# Designing a minibinder against a DUF4286 family protein from Bacteroidales

Target sequence: MVVNTTFHVEQSIEQEFIDWIRSDYISEAVTKAHLHTPLFMRILTPMEGGTGYAVQLQAQSKAHVEEWLEAIQPRLLSAMAQKWGKKVMFFTTVMEKVK

Starting binder: SRLLDFIEHYARVLFGIPDDYTLDPEVLGIDEEKDIATIEFTVRDPDGEVVLVFIALGNASFLND

Predicted complex (target, then binder):
Amino acid sequence: MVVNTTFHVEQSIEQEFIDWIRSDYISEAVTKAHLHTPLFMRILTPMEGGTGYAVQLQAQSKAHVEEWLEAIQPRLLSAMAQKWGKKVMFFTTVMEKVK
Amino acid sequence: SRLLDFIEHYARVLFGIPDDYTLDPEVLGIDEEKDIATIEFTVRDPDGEVVLVFIALGNASFLND
């Protein structure tokens, strides 16, 4: 299973956001949520007011996805909101690899 | 809605949805403690035929901005 989170980040906090994704968000996804194969990507199509980013994570089971979405990711996103408020938006989609 | 506009913009890019297709949102639920809105998007072609349905979980606080 694949969990993708798309972010829109205002320019003023962009470098701090990149650093936090690498140091905190992905680290906890891997170590605490048992997700793997992280991809951190810039979305090259422009949007007004900021830059798009995607963090894509793989899970071995639906249970790992559920733990991420219900417990671990909300805490990380709350910390993000405390840091940057309305300067960052997100949405998450879940996908399954088609054999 | 700032959240809905944001999701529509990036979903069109990531899912390859042409400009003449419509995305119709339906809020399925809001968890205010987690600041998560669960939103179903129904994508229709120019003739009104459903071609895709997807679920997005996004910042609830931006839903009514």
């Amino acid at each position: 299973m694949v969990v993708n989170t798309t972010f829109h980040v205002e320019q003023s906090i962009e470098q701090e956001f990149i650093d936090w994704i690498r140091s905190d968000y992905i680290s906890e996804a891997v170590t605490k949520a048992h997700l793997h194969t992280p991809l951190f990507m810039r979305i090259l199509t422009p949007m007004e007011g900021g830059t798009g980013y995607a963090v894509q994570l793989q899970a071995q089971s639906k249970a790992h996805v559920e733990e991420w979405l219900e417990a671990i990711q909300p805490r990380l996103l709350s910390a993000m909101a405390q840091k940057w408020g309305k300067k960052v938006m997100f949405f998450t989609t879940v996908m399954e690899k088609v054999k | 809605s700032r959240l809905l506009d944001f999701i529509e913009h990036y979903a069109r890019v990531l899912f390859g949805i042409p400009d003449d297709y419509t995305l119709d949102p339906e809020v399925l639920g809001i968890d205010e403690e987690k600041d998560i809105a669960t939103i179903e998007f129904t994508v229709r072609d120019p003739d009104g035929e459903v071609v895709l349905v997807f679920i997005a979980l996004g910042n609830a606080s931006f839903l009514n901005d």

All structures and binding outcomes here are computed predictions, with no affinity measurements behind them.

## 1. Position 57

What does L to V at position 57, in the binder's third strand, do to binding?

It is predicted to weaken binding. The backbone hydrogen bond to target T92 survives, but binder I36 and A56 lose their packing against target F90 and F91, and binder R2 loses its hydrogen bond to the target K86 backbone. The shorter, beta-branched valine may shift how the strand sits. L57 stays.

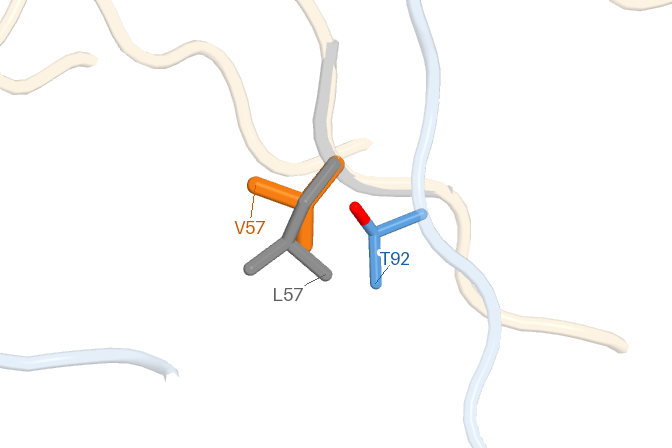
L to V at position 57 beside target T92, with the old side chain in gray, the new one in orange and target residues in blue. Each close-up shows one of several predicted models, with close polar atoms joined by dashes; the discussion ignores those that don't recur across predictions.

## 2. Position 59

How does a variant with I in place of the third strand's N59 fare?

The mutation is computed to be highly unfavorable, and the binder can no longer be placed reliably. Its asparagine packs against target M89 and F90 and hydrogen-bonds to the F90 backbone. Isoleucine's side chain cannot form hydrogen bonds, a plausible cause of the loss. N59 is kept.

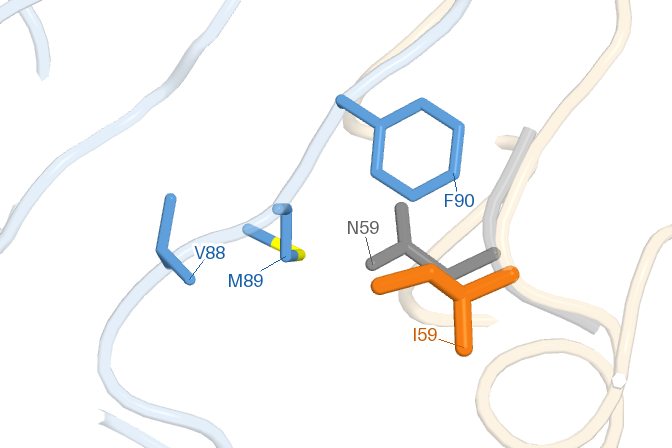
N to I at position 59, with target V88, M89 and F90.

## 3. Position 14

What follows from L to Q at position 14, in the binder's first helix?

The modelled interaction gets stronger. Leucine only grazes target T6 and I43, whereas glutamine hydrogen-bonds to target T93. A polar amide appears to suit this threonine-bearing patch better, even though binder Y10 loses its packing on target H8. This variant becomes the working design.

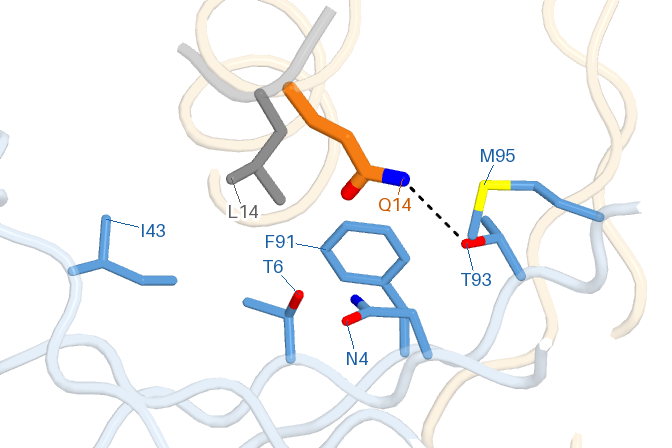
L to Q at position 14, with target residues including T6, I43 and T93.

## 4. Position 35

What is the effect of D to Y at position 35, in the binder's second strand?

Predicted binding is weaker. Aspartate just brushes target F90, and the larger tyrosine finds no lasting partner on the target. Elsewhere, binder L57 gains contact with target L69 while binder N59 loses contact with target M89. These shifts offer no clear explanation, and D35 remains.

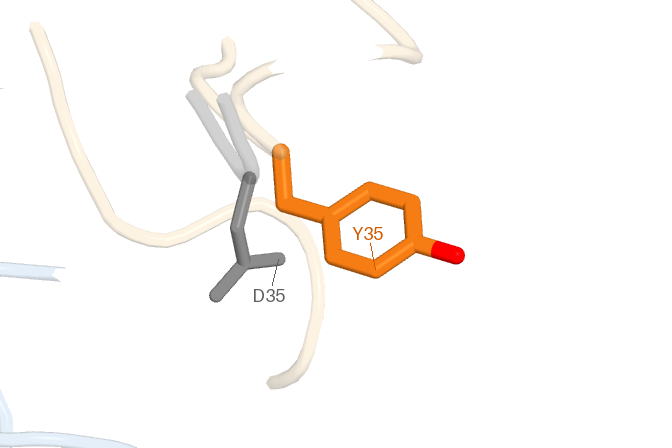
D to Y at position 35, with no target residue near enough to be drawn.

## 5. Position 34

How does binding respond to K to E at position 34, in a binder loop?

The mutation is predicted to be harmful. Lysine hydrogen-bonds to the backbone of target E70 and lies against target P74; glutamate keeps only the proline contact. Placing a negative charge near the acidic E70 may be the problem. The working design retains K34.

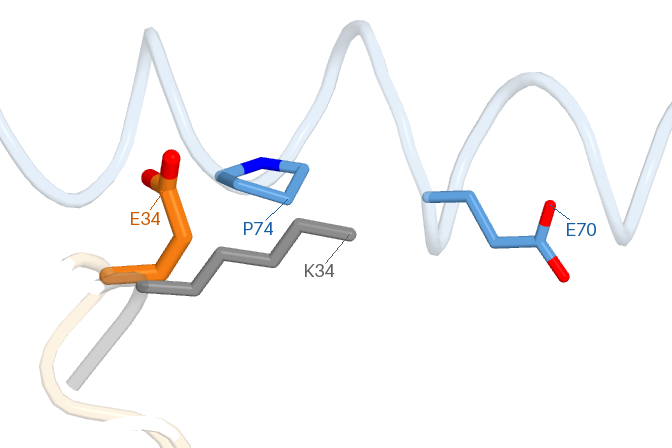
K to E at position 34, with target E70 and P74.

## 6. Position 7

What happens with I to A at position 7, in the binder's first helix?

Predicted binding is much weaker, and no trustworthy model of the complex emerges. Isoleucine rests against target F91, and alanine's single methyl group probably leaves a gap beside that ring. I7 stays.

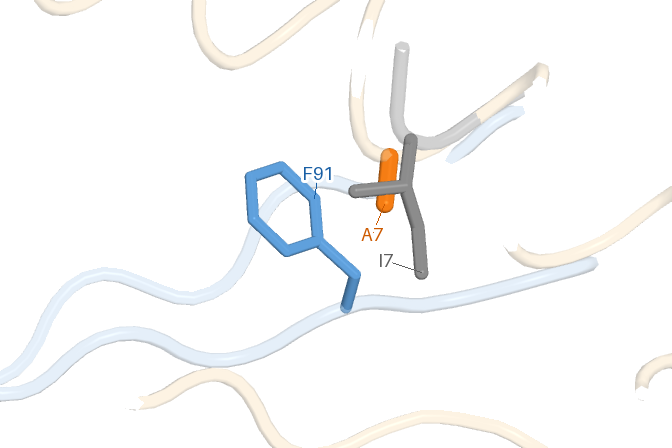
I to A at position 7, with target F91.

## 7. Position 6

In the same helix, how does F to M at position 6 compare with the working design?

It is predicted to strengthen binding. Phenylalanine touches target T6, F7, H8, M47, M89, F90 and F91. Methionine gives up T6 and F7 but keeps the rest, while binder Y10 regains target H8 and binder K34 picks up packing on target E70. A flexible hydrophobic chain may fit this crowded site more comfortably than a rigid ring. M6 is carried forward.

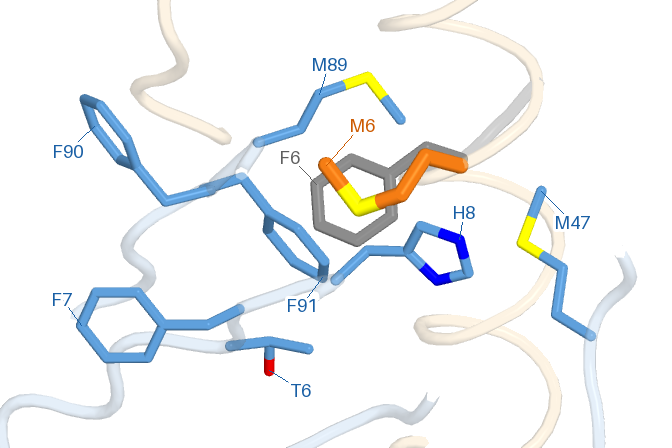
F to M at position 6, with target residues including H8, M47, M89, F90 and F91.

## 8. Positions 5, 58 and 62

What comes of combining D to R at position 5, G to A at position 58 and F to Q at position 62?

Together they are computed to be favorable. In the binder's helix, position 5 hardly reaches target M47 before or after. In the third strand, alanine's methyl group turns a marginal contact into packing on target F91. In the final loop, glutamine trades phenylalanine's packing on target K86 and M89 for a hydrogen bond to the target V88 backbone.

Binder R2 also recovers its salt bridge with target E10 and its hydrogen bond to the target K86 backbone, and binder L3 gains contact with target M89 as binder N59 loses it. No single mutation can be credited, and all three enter the working design.

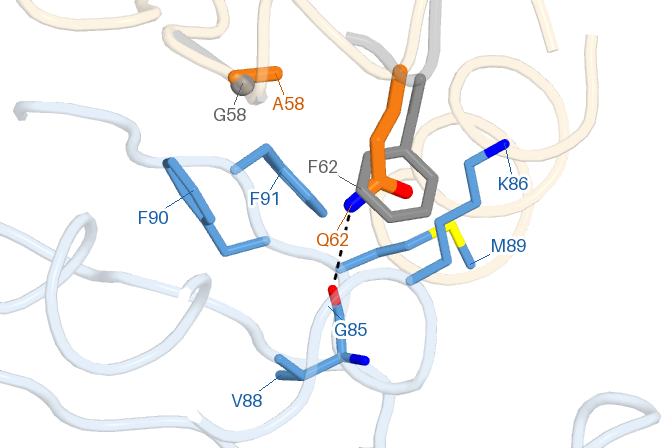
G to A at position 58 and F to Q at position 62, with target residues including K86, V88, M89 and F91.

## 9. Position 65

What does D to W at position 65, the binder's last residue, change?

Predicted binding is about the same. Aspartate is by now only at the fringe of target K86, and tryptophan packs against it. An added contact on a presumably mobile tail seems to count for little, so D65 remains.

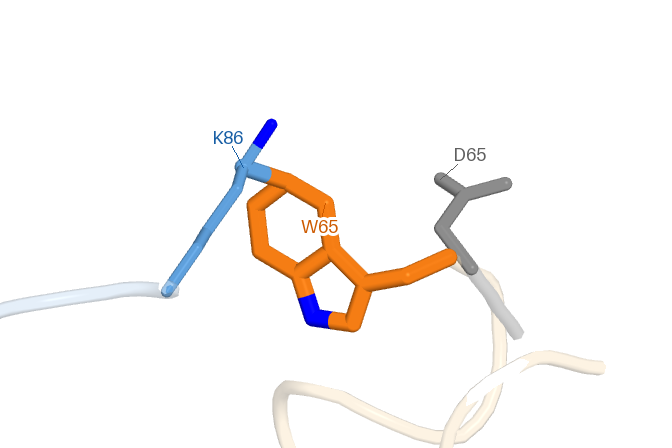
D to W at position 65, with target K86.

## 10. Position 57

How does a variant with L to D at position 57 fare?

The modelled interaction gets weaker. Leucine in the working design now packs against target L69; aspartate loses that contact while keeping the backbone hydrogen bond to target T92. Valine also kept that bond and fell short, which suggests that leucine's length and hydrophobicity matter beyond the backbone pairing. L57 is retained.

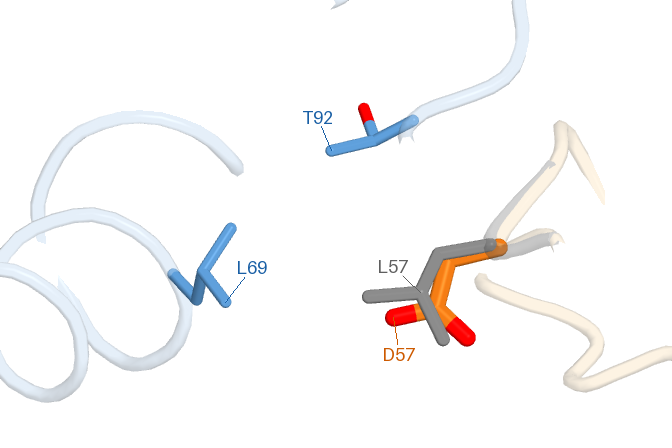
L to D at position 57, with target L69 and T92.

## 11. Position 34

What is the outcome of K to T at position 34?

The mutation is predicted to be harmless, though it brings no gain. Lysine now packs on target E70 and P74, and threonine keeps only P74; binder L3 also loses target M89. Glutamate likewise kept only P74 yet did worse, so avoiding a negative charge may matter more than having a positive one. K34 stays.

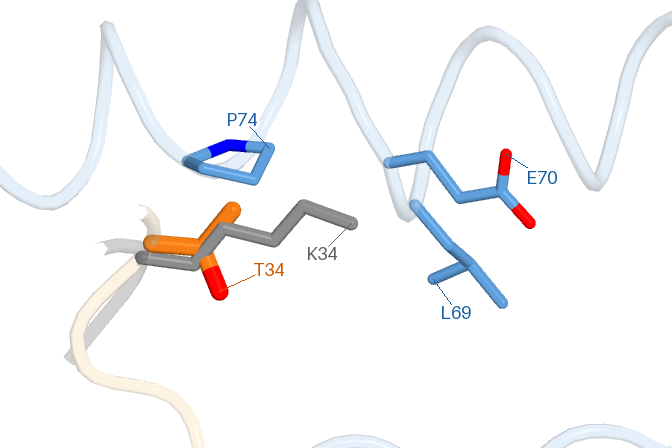
K to T at position 34, with target L69, E70 and P74.

## 12. Position 9

What results from H to F at position 9, in the binder's first helix?

The modelled interaction is essentially unchanged. Histidine hydrogen-bonds to the backbone of target T45 and P46 and packs on target M47. Phenylalanine forms neither bond but lies against all three residues, so broader packing seems to compensate. The working design keeps H9.

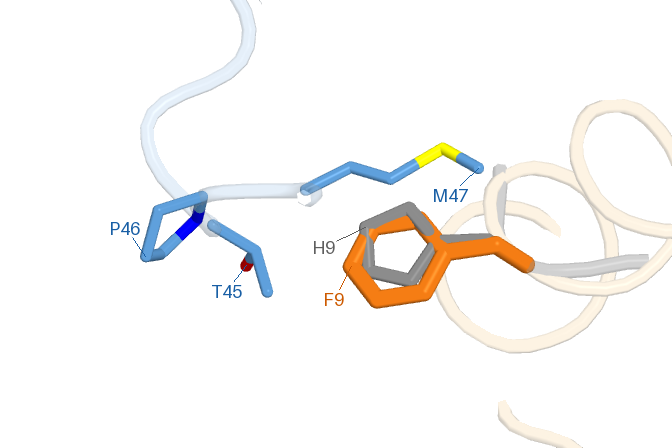
H to F at position 9, with target T45, P46 and M47.

## 13. Position 9

And what results from H to K at position 9?

This mutation is predicted to weaken binding greatly. Lysine forms a salt bridge with target E48 but abandons target T45, P46 and M47. Binder M6 loses target M47 too, and binder L3 loses target M89. New hydrogen bonds from binder Q14 and K34 do not make up the difference. Since histidine and phenylalanine both serve, a ring covering this target loop appears more valuable than the charge pair. H9 remains.

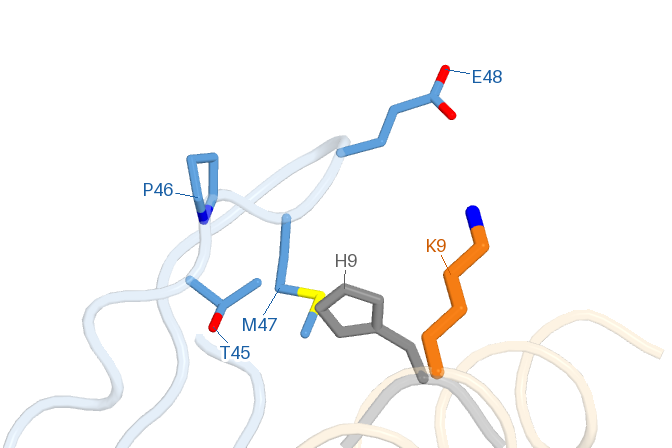
H to K at position 9, with target T45, P46, M47 and E48.

## 14. Position 10

How does Y to K at position 10, one step along the helix, affect binding?

It is predicted to be very harmful, leaving the binder's placement uncertain. Tyrosine nestles among target T6, H8, I43, M47, G52 and F91, with hydrogen bonds to H8 and the G52 backbone. A slender, charged lysine probably cannot replace that combination of broad ring and polar tip. Y10 is kept.

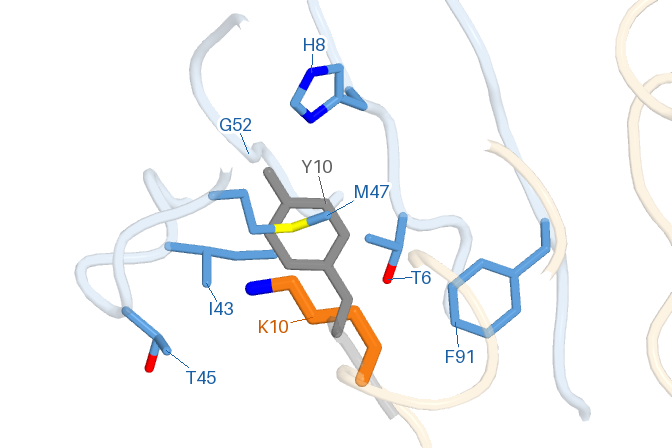
Y to K at position 10, with target residues including H8, I43, M47, G52 and F91.

## 15. Position 7

What does I to L at position 7 do?

The modelled interaction gets much weaker. Leucine still touches target F91, but binder M6 loses target F90 and F91, and binder H9 loses its hydrogen bond to the target T45 backbone. Taken with the alanine variant, this suggests that isoleucine's particular shape, as well as its bulk, helps seat the helix. I7 stays.

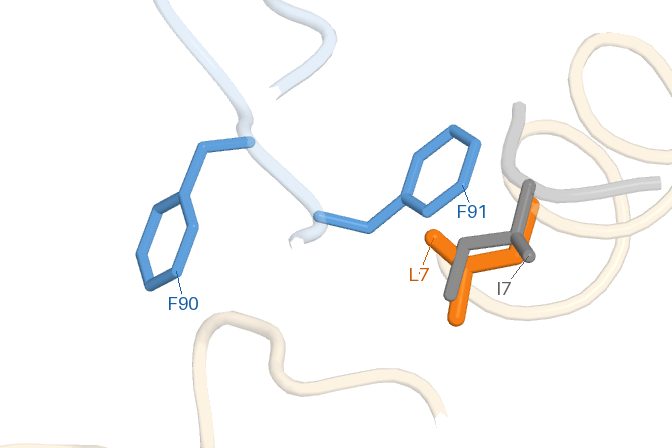
I to L at position 7, with target F90 and F91.

## 16. Position 33

How does E to D at position 33, in a binder loop, turn out?

It is computed to be neutral. Neither residue makes a persistent contact with the target, and shortening the side chain preserves its charge. E33 remains.

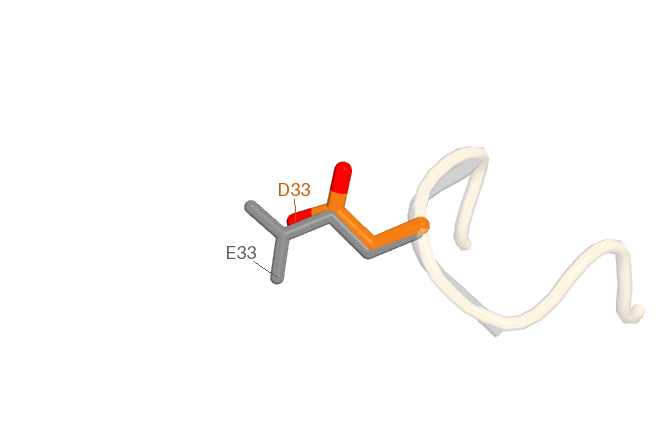
E to D at position 33, with no target residue near enough to be drawn.

## 17. Positions 6, 14 and 62

What happens when M to F at position 6, Q to L at position 14 and Q to F at position 62 restore three starting residues?

Predicted binding is far weaker. Binder F6 again reaches target T6 and F7, L14 gives up the hydrogen bond to target T93, and F62 exchanges the bond to the target V88 backbone for packing on K86 and M89. Binder H9 and Y10 also lose hydrogen bonds to target T45 and H8, respectively. The result agrees with the earlier single mutations at positions 6 and 14, but position 62's share cannot be separated out. The working design keeps M6, Q14 and Q62.

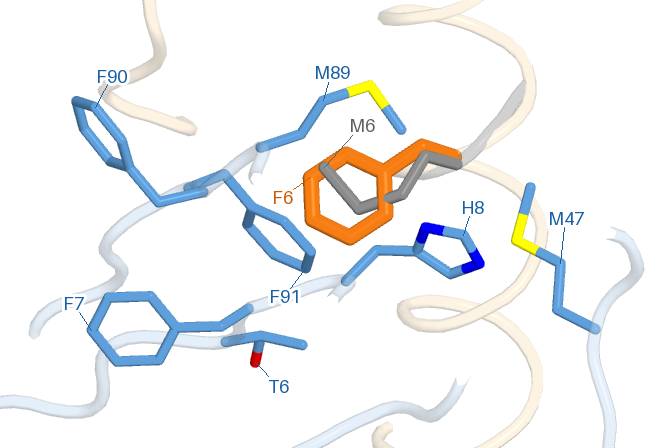
M to F at position 6, with target residues including T6, F7, H8 and F91.

## The final design and what the target favors

The best design overall is the variant from section 8: SRLLRMIEHYARVQFGIPDDYTLDPEVLGIDEEKDIATIEFTVRDPDGEVVLVFIALANASQLND

It differs from the start by R5, M6, Q14, A58 and Q62. Its predicted binding is much stronger, and its interface is modelled with confidence.

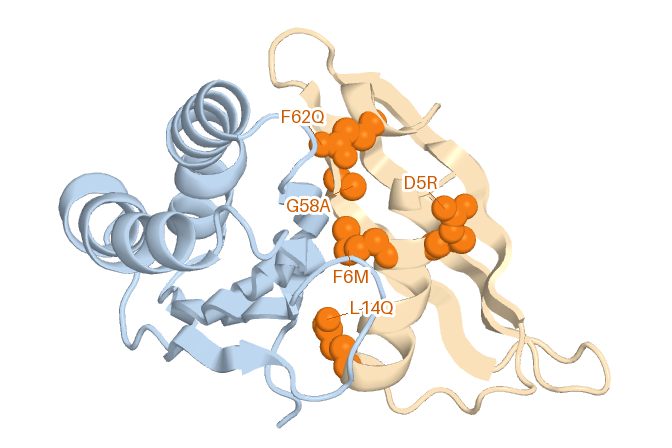
The whole final complex, with the target in pale blue, the binder in pale orange and side chains that differ from the start as orange spheres.

The predictions favor a binder whose first helix and third strand converge on target M89, F90 and F91. On the helix, they favor flexible, hydrophobic methionine at position 6, isoleucine specifically at 7, a histidine or phenylalanine ring at 9 against target T45 to M47, tyrosine at 10 reaching target H8 and G52, and polar glutamine at 14 for target T93.

On the strand, they favor leucine at 57, which pairs its backbone with target T92 and packs on L69, and asparagine at 59 for the target F90 backbone. Binder R5, A58 and Q62 are supported only as a group, while positions 33 and 65 tolerate the substitutions tried.

The predictions argue against lysine at binder position 9 or 10, alanine or leucine at 7, glutamate at 34, tyrosine at 35, valine or aspartate at 57, and isoleucine at 59. Overall, they favor close fit and well-placed hydrogen bonds over simply adding bulk or a salt bridge.